# Sixteen mutants of a helical minibinder, read residue by residue

## The target and its site

What is being bound here? The target is the nucleoside diphosphate kinase regulator, and the sequence shown may be one domain of it.

Target sequence: MQEKTRARRKPNIRIGASDHSKLIAFANAMAERNPDVSEELLLELDRARVVADGSIPDDVARMGSAVTFKPDTGEAKTVTLVFPGDADIAQGKISILTPIGTALIGLSPGQSISWTARDGRTHELEVLDVRKPGAPAPAETSALAAASDRA

Where does the binder sit? The site mixes greasy and charged surface. Target strands supply F69, P71, K77, V79, I94, S95, W115, A117 and R121, while target helices add M30, R33, P99 and I100. Target loops contribute N34, T73, A87, I89, A90, L97, T98, R118 and D119. A binder therefore meets oily patches next to several positive charges.

What is the starting point? It is a 77-residue minibinder built mainly from helices.

Starting binder sequence: NDEDFERLLRQFERSLRRLGISLSPDRTRRLFVRFLREVARAFGVDARSVSADDYAWLLDLLTDDEMDRMIRRAIRQ

Predicted structure:
């Protein structure tokens, strides 16, 4: 019997103090409207190792980072990790609350992680590049923007 | 491949059950196709060019709320 399921959790993530505080505030604000999402986020934040903001290296994915990763199937993709209220799928801004968003935070180039996808399968990705918040990536390097060259 | 799309369909069926939606198998498949088009549109990609593996990880870039909104849009088309 292998249902206890989701053993996809990575080790405790390292998160900057300001991001930790903002995500706690966001989770609490969502508690009545979406209690399952709030609880899941708070559990991840409770496990997190909180560090000073300046102690996170530029190439470690954090809130606002542009992360290029390669899934075990398919082409490399670039996404920007954002707080849930700032998500914009068309611009590649994905919420930390998504399965991939949660998997990416705290990783650096050359690291790989596996997670249990929504389809129940274990998937794997490798981080290829991380750009710190505020360092814009050229639009043509975005995996979502790259898909437009087929139209 | 077909096996990969069937996995996505089963995941989709679970999402419909969570939302309290019950449909015949044929209607479920038609809704599934429209849902995948909504996902592709949201990411700005051509649905005809997206593989099942691509859809699997695109769905992992959505929250449950975003997915539910796209399901509702597919229903209303």

How are effects judged? Nothing here is measured in a lab: the structures are computed, and each effect is called from a structure prediction model's score for the interface. Each mutant is compared with the parent, meaning the best design so far.

## S15F

What happens when the small, polar S15 on binder helix 1 becomes phenylalanine, a large aromatic residue? The model does not place the starting design on the target with any confidence, so there are no trustworthy contacts to list for S15.

The mutation is predicted to strengthen binding, and S15F becomes part of the parent. The binder now has a readable pose, in which F15 lies against the target's R118. A broad aromatic side chain offers more surface to an arginine than serine does, which may be why it helps.

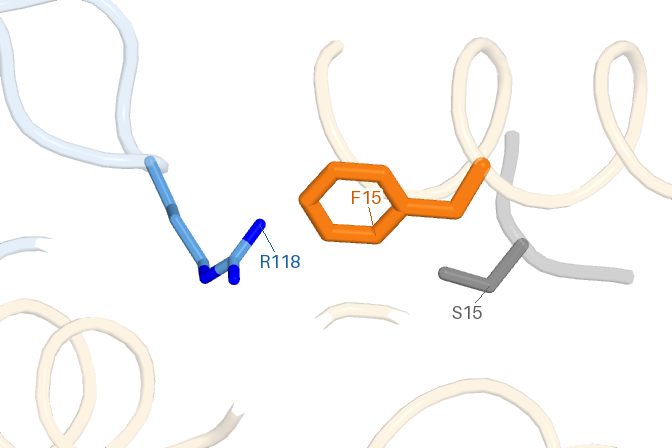
Close-up of S15F, with the old side chain in gray, the new one in orange and the target's R118 in blue. Throughout, dashed lines are the polar contacts of just the one model drawn; the text goes by what most predictions agree on, which may be fewer bonds.

## M67Q

Does the binder need a greasy side chain at position 67, on helix 4? In the parent, M67 rests against the target's R118. Glutamine is similar in length but polar.

M67Q is expected to reduce affinity, so the parent keeps its methionine. The mutant also loses its clear placement on the target, leaving no new contacts to interpret. Swapping an oily side chain for a polar one is the likely cost.

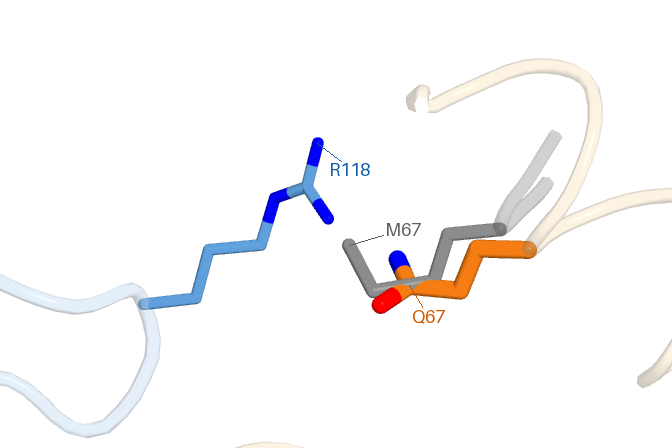
Close-up of M67Q, with the target's R118 drawn.

## A42L

Can the contact made by A42, on binder helix 2, be enlarged? The alanine packs against the target's I89, and leucine would bring more greasy surface to the same neighbor.

The prediction is weaker binding, and A42 stays. No reliable pose comes back for the mutant, so its contacts cannot be read. Leucine matches isoleucine in polarity, which makes size the more likely problem: there may be too little room for it.

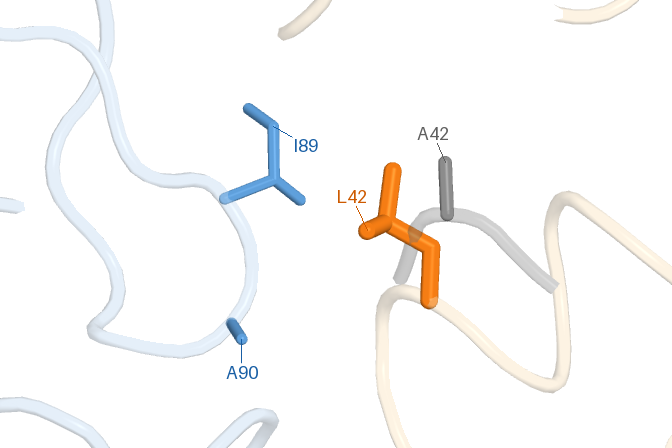
Close-up of A42L, with the target's I89 and A90 drawn.

## D54E

What can a mutation do where the binder has no lasting contact with the target? D54 on helix 3 is such a position. Glutamate keeps the negative charge and adds a little length.

D54E is predicted to strengthen binding, and the parent now carries E54. Yet the new side chain has no steady contact with the target either. The contacts do not explain the gain.

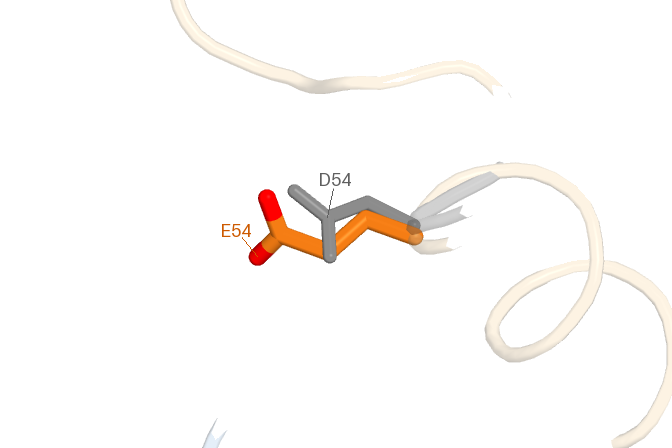
Close-up of D54E, where no target residue is close enough to be drawn.

## D65K

How much does the charge at position 65 matter? On helix 4 of the binder, D65 forms a salt bridge with the target's R33. Lysine reverses the sign.

This mutant is expected to have reduced affinity, and D65 is retained. K65 packs against the target's M30 instead. Elsewhere, the binder's Q11 gains a hydrogen bond to the backbone of R118, and its D64 packs against N34. These additions do not make up the difference, probably because a positive lysine cannot pair with a positive arginine.

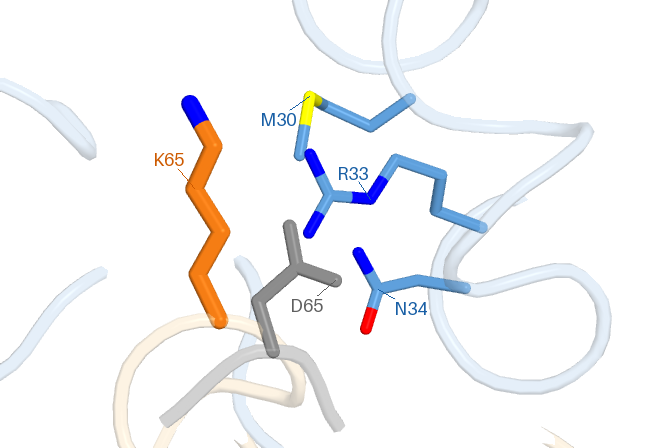
Close-up of D65K, with the target's M30, R33 and N34 drawn.

## E66K

Is the next residue along as sensitive to charge? E66, also on helix 4, only grazes the target's A87, I89 and T98. Lysine again replaces a negative charge with a positive one.

Binding is predicted to weaken greatly, and the parent is unchanged. The mutant has no dependable pose, so the loss cannot be traced to particular contacts. With several arginines at the target site, an added positive charge on the binder may be unwelcome.

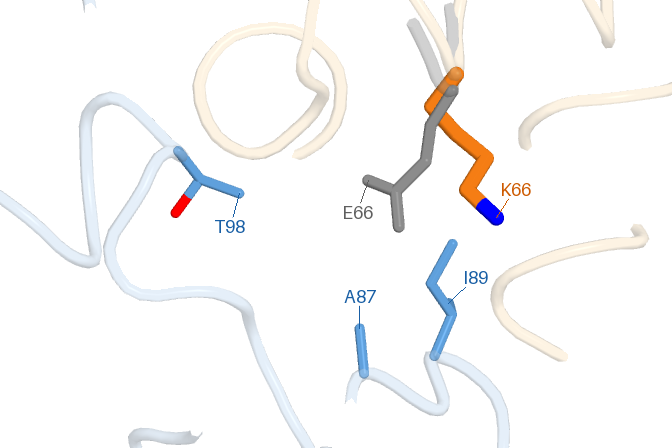
Close-up of E66K, laid onto the earlier design's pose, with the target's A87, I89 and T98 drawn.

## W57I

Does the large aromatic ring at position 57 earn its place? W57 on helix 3 touches much of the target: it packs against F69, P71, I100, W115, E124 and L125, and hydrogen-bonds to T73. Isoleucine is greasy too, but much smaller, and it cannot make that hydrogen bond.

W57I is predicted to strengthen binding by a wide margin, and I57 joins the parent. The new residue packs against just P71, K77 and W115. Around it, the binder's D64 now packs against N34 and E66 against I89, while A56 loses D119 and T63 loses L97. A tally of contacts would not foretell this result; a compact greasy side chain may simply fit better here than a bulky one.

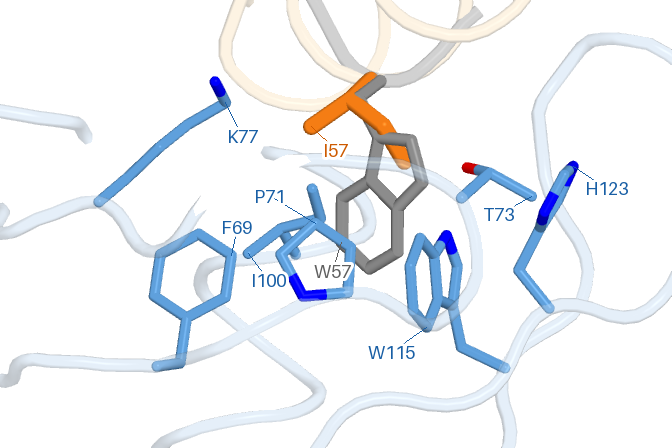
Close-up of W57I, with the target's F69, P71, T73, K77, I100, W115 and H123 drawn.

## L61M

Can one greasy side chain stand in for another at position 61? L61, on binder helix 3, packs against the target's I94 and I100. Methionine is also oily, but unbranched and more flexible.

The mutant is predicted to bind about as well as the parent, which keeps L61. M61 holds on to I94 and I100 and adds K77. Since both side chains are greasy and of similar size, a near tie is unsurprising.

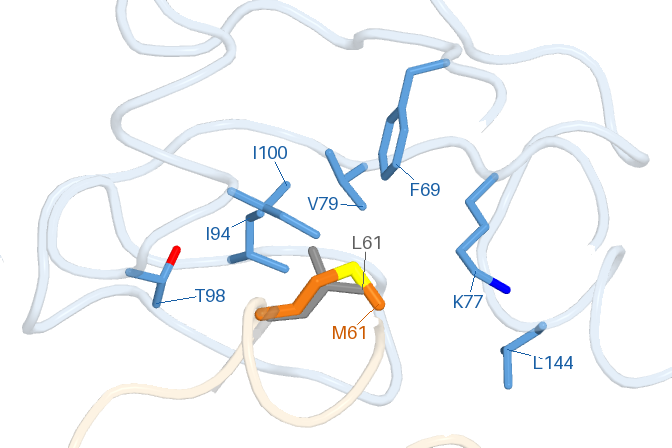
Close-up of L61M, with the target's F69, K77, V79, I94, T98, I100 and L144 drawn.

## D53G

What if position 53, on helix 3, has no side chain at all? D53 packs against the target's T73. Glycine removes both the bulk and the negative charge.

No real change in affinity is expected, and the parent retains D53. The backbone of G53 hydrogen-bonds to T73, so that neighbor is still engaged, and the backbone of the binder's D64 gains a hydrogen bond to N34. These new bonds may offset what the aspartate supplied.

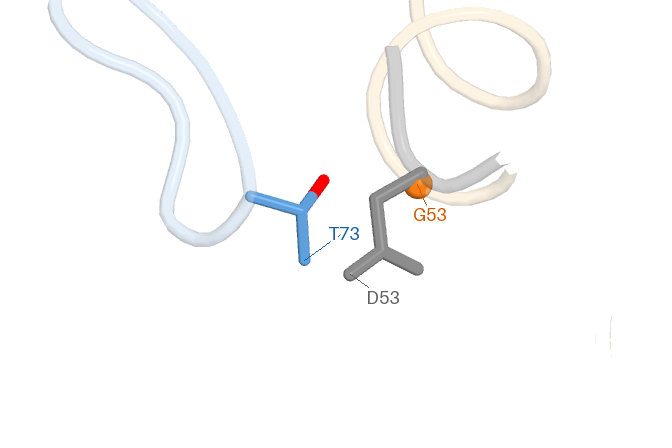
Close-up of D53G, with the target's T73 drawn.

## T63S

How much can one methyl group matter? T63, in a binder loop, lightly brushes the target's S95, L97, T98 and R118. Serine keeps the hydroxyl and drops the methyl.

The mutant is predicted to bind far more weakly, so T63 remains. S63 reaches only T98 and R118, and faintly. Farther along, the binder's D64 no longer packs against N34, and D65 loses its salt bridge with R33. Serine's smaller size may account for the thinner local contact, but why the neighboring contacts go as well is unclear.

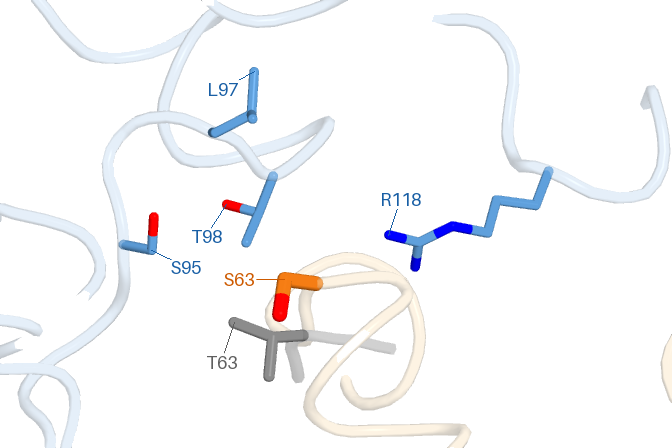
Close-up of T63S, with the target's S95, L97, T98 and R118 drawn.

## E13L

Is a residue that stays clear of the target free to change? E13, on binder helix 1, makes no steady contact. Leucine trades its negative charge for a greasy side chain.

A large loss of affinity is expected, and E13 is kept. L13 does not settle on the target either, and the only listed change is that the binder's D64 stops packing against N34. That is too little to explain so large an effect.

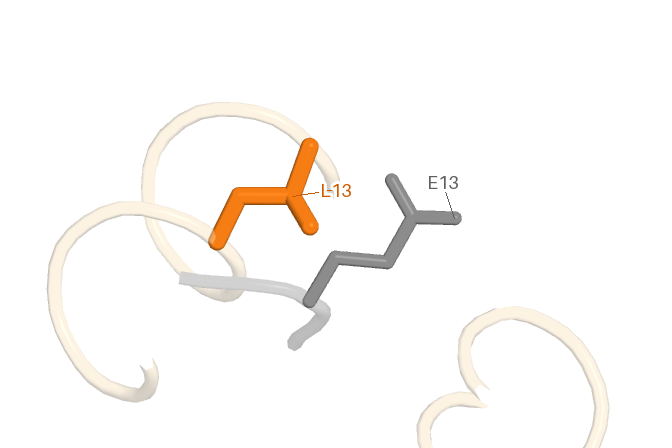
Close-up of E13L, where no target residue is close enough to be drawn.

## E66D

What if position 66 keeps its negative charge but gets shorter? In the current parent, E66 packs against the target's I89. Aspartate is the same kind of acid with a smaller reach.

Predicted binding hardly moves, and the parent keeps glutamate. D66 merely skims I89, as might be expected of a shorter side chain. Keeping the charge may matter more here than keeping the full contact.

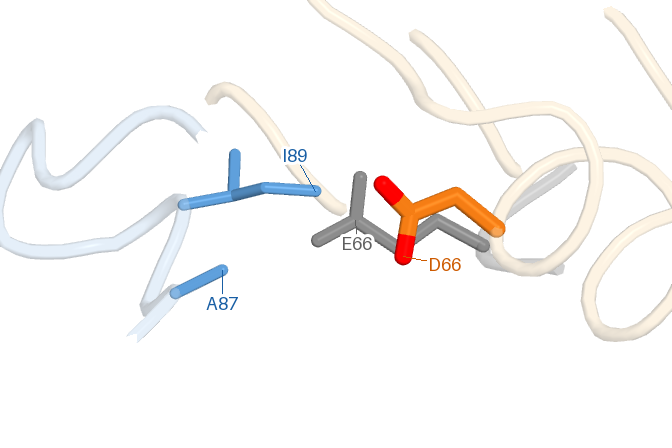
Close-up of E66D, with the target's A87 and I89 drawn.

## Q11V

Does position 11, on binder helix 1, need a polar side chain? Q11 packs against the target's R118 and D119. Valine is smaller, branched and greasy.

Q11V is expected to enhance affinity, and V11 enters the parent. It packs against the same two residues, R118 and D119, while the binder's T63 regains its packing against L97. Valine can pack without leaving a polar group unpaired, which may be part of the benefit.

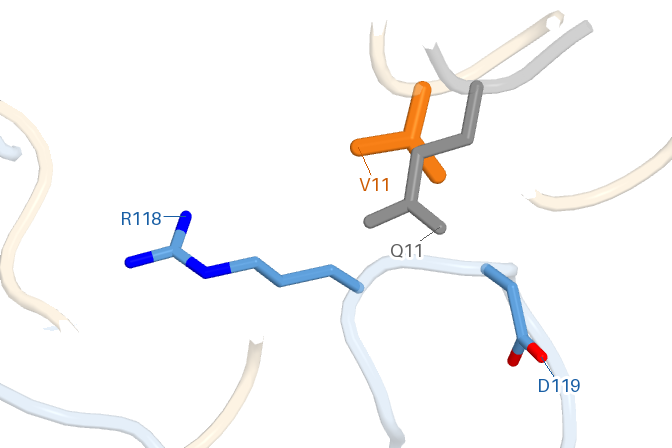
Close-up of Q11V, with the target's R118 and D119 drawn.

## D53S

Can a small polar residue replace the acid at position 53? In this parent, D53 packs against the target's T73 and also forms a salt bridge with R121. Serine gives up the charge.

The effect on predicted binding is negligible, and D53 stays in place. The side chain of S53 hydrogen-bonds to the backbone of T73. That bond may compensate for the missing salt bridge, in keeping with glycine's similar result at this position.

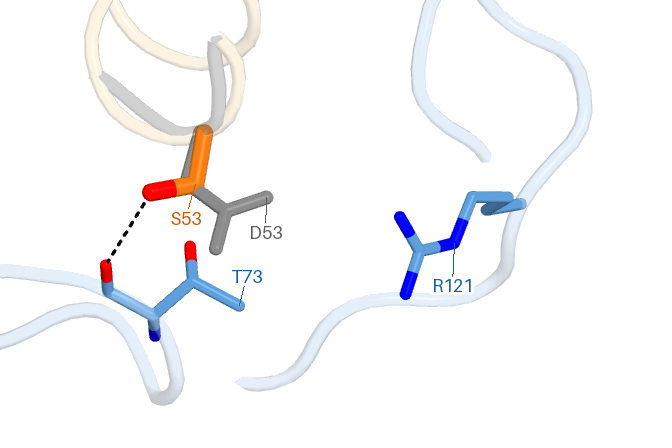
Close-up of D53S, with the target's T73 and R121 drawn.

## M67D

Would a negative charge at position 67 do well beside the target's arginine? M67 now only skims R118. Aspartate could pair with it, at the price of a greasy side chain.

The mutation is predicted to weaken binding severely, and M67 is retained. D67 does form the salt bridge with R118. The binder's D60 forms another with the same arginine, and I57 packs against H123, but T63 loses L97. Attractive charges evidently do not settle the matter; as with glutamine, the loss of an oily side chain is the likelier trouble.

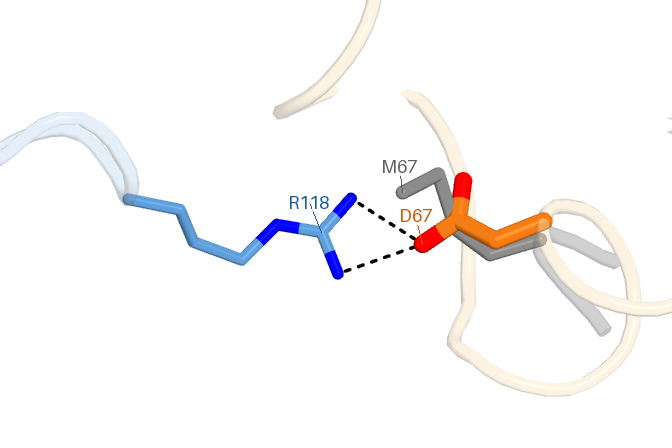
Close-up of M67D, with the target's R118 drawn.

## E66K on the newer parent

Does lysine at position 66 fare differently now that the parent carries I57 and V11? E66 currently grazes the target's A87 and I89.

Affinity is again expected to fall sharply, and the parent keeps E66. This time the pose can be read: K66 packs against I89, the binder's F15 packs against R118, and D60 forms a salt bridge with R118. The loss comes despite these contacts. Since aspartate is tolerated here, the reversed charge is the likely fault.

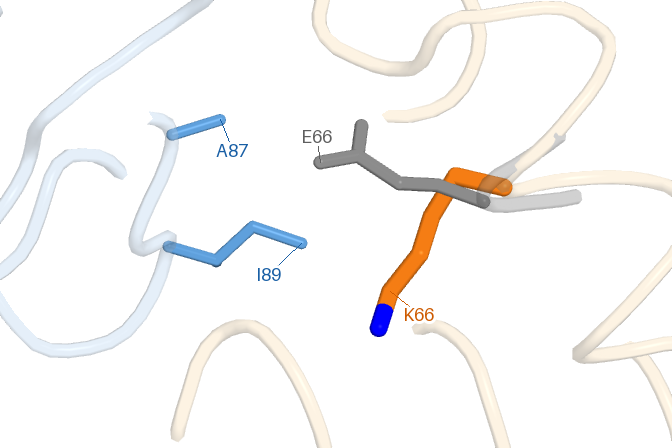
Close-up of E66K, with the target's A87 and I89 drawn.

## The best design

Which design comes out on top? It is the parent carrying S15F/D54E/W57I/Q11V, predicted to bind far more strongly than the starting design, and with a confident modelled interface.

Final binder sequence: NDEDFERLLRVFERFLRRLGISLSPDRTRRLFVRFLREVARAFGVDARSVSADEYAILLDLLTDDEMDRMIRRAIRQ

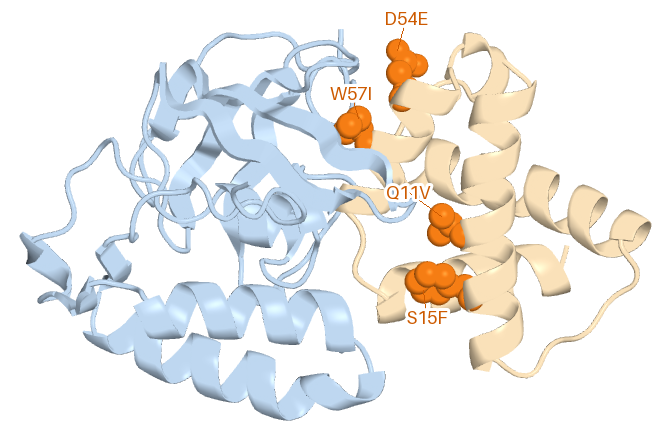
The whole final complex, with the target in pale blue, the binder in pale orange and the side chains that differ from the start as orange spheres.

## What this target wants from a binder

Which positions carry the interface? In the final model, helix 3 of the binder is central. I57 packs against the target's P71, K77 and W115, and L61 against I94 and I100. D60 packs against P99, I100 and A117 and hydrogen-bonds to W115 and to the backbones of I100 and R118. On helix 2, A42 and F43 cover I89. On helix 1, V11 packs against R118 and D119.

What kind of side chain does each position need? The predictions favor compact greasy residues at 11 and 57, and leucine or methionine at 61. Position 42 favors alanine over leucine, and position 67 favors methionine over either polar or charged replacement tried. Threonine is preferred to serine at 63. Phenylalanine at 15 helps at the outset, though its contact with R118 is not a steady feature of the final model.

Where does charge belong? The target's arginines appear to reward acids: D65 pairs with R33 in the early parent, and in the final model D64 pairs with R118 and D53 with R121. Position 53 is forgiving, however, since glycine and serine do about as well.

What should be avoided? The predictions disfavor lysine at 65 and 66, extra bulk at 42, and giving up the greasy side chain at 67 even to gain a salt bridge. They also warn against treating residues without target contacts as free to change: D54E helps and E13L does great harm, both for reasons the contacts do not reveal.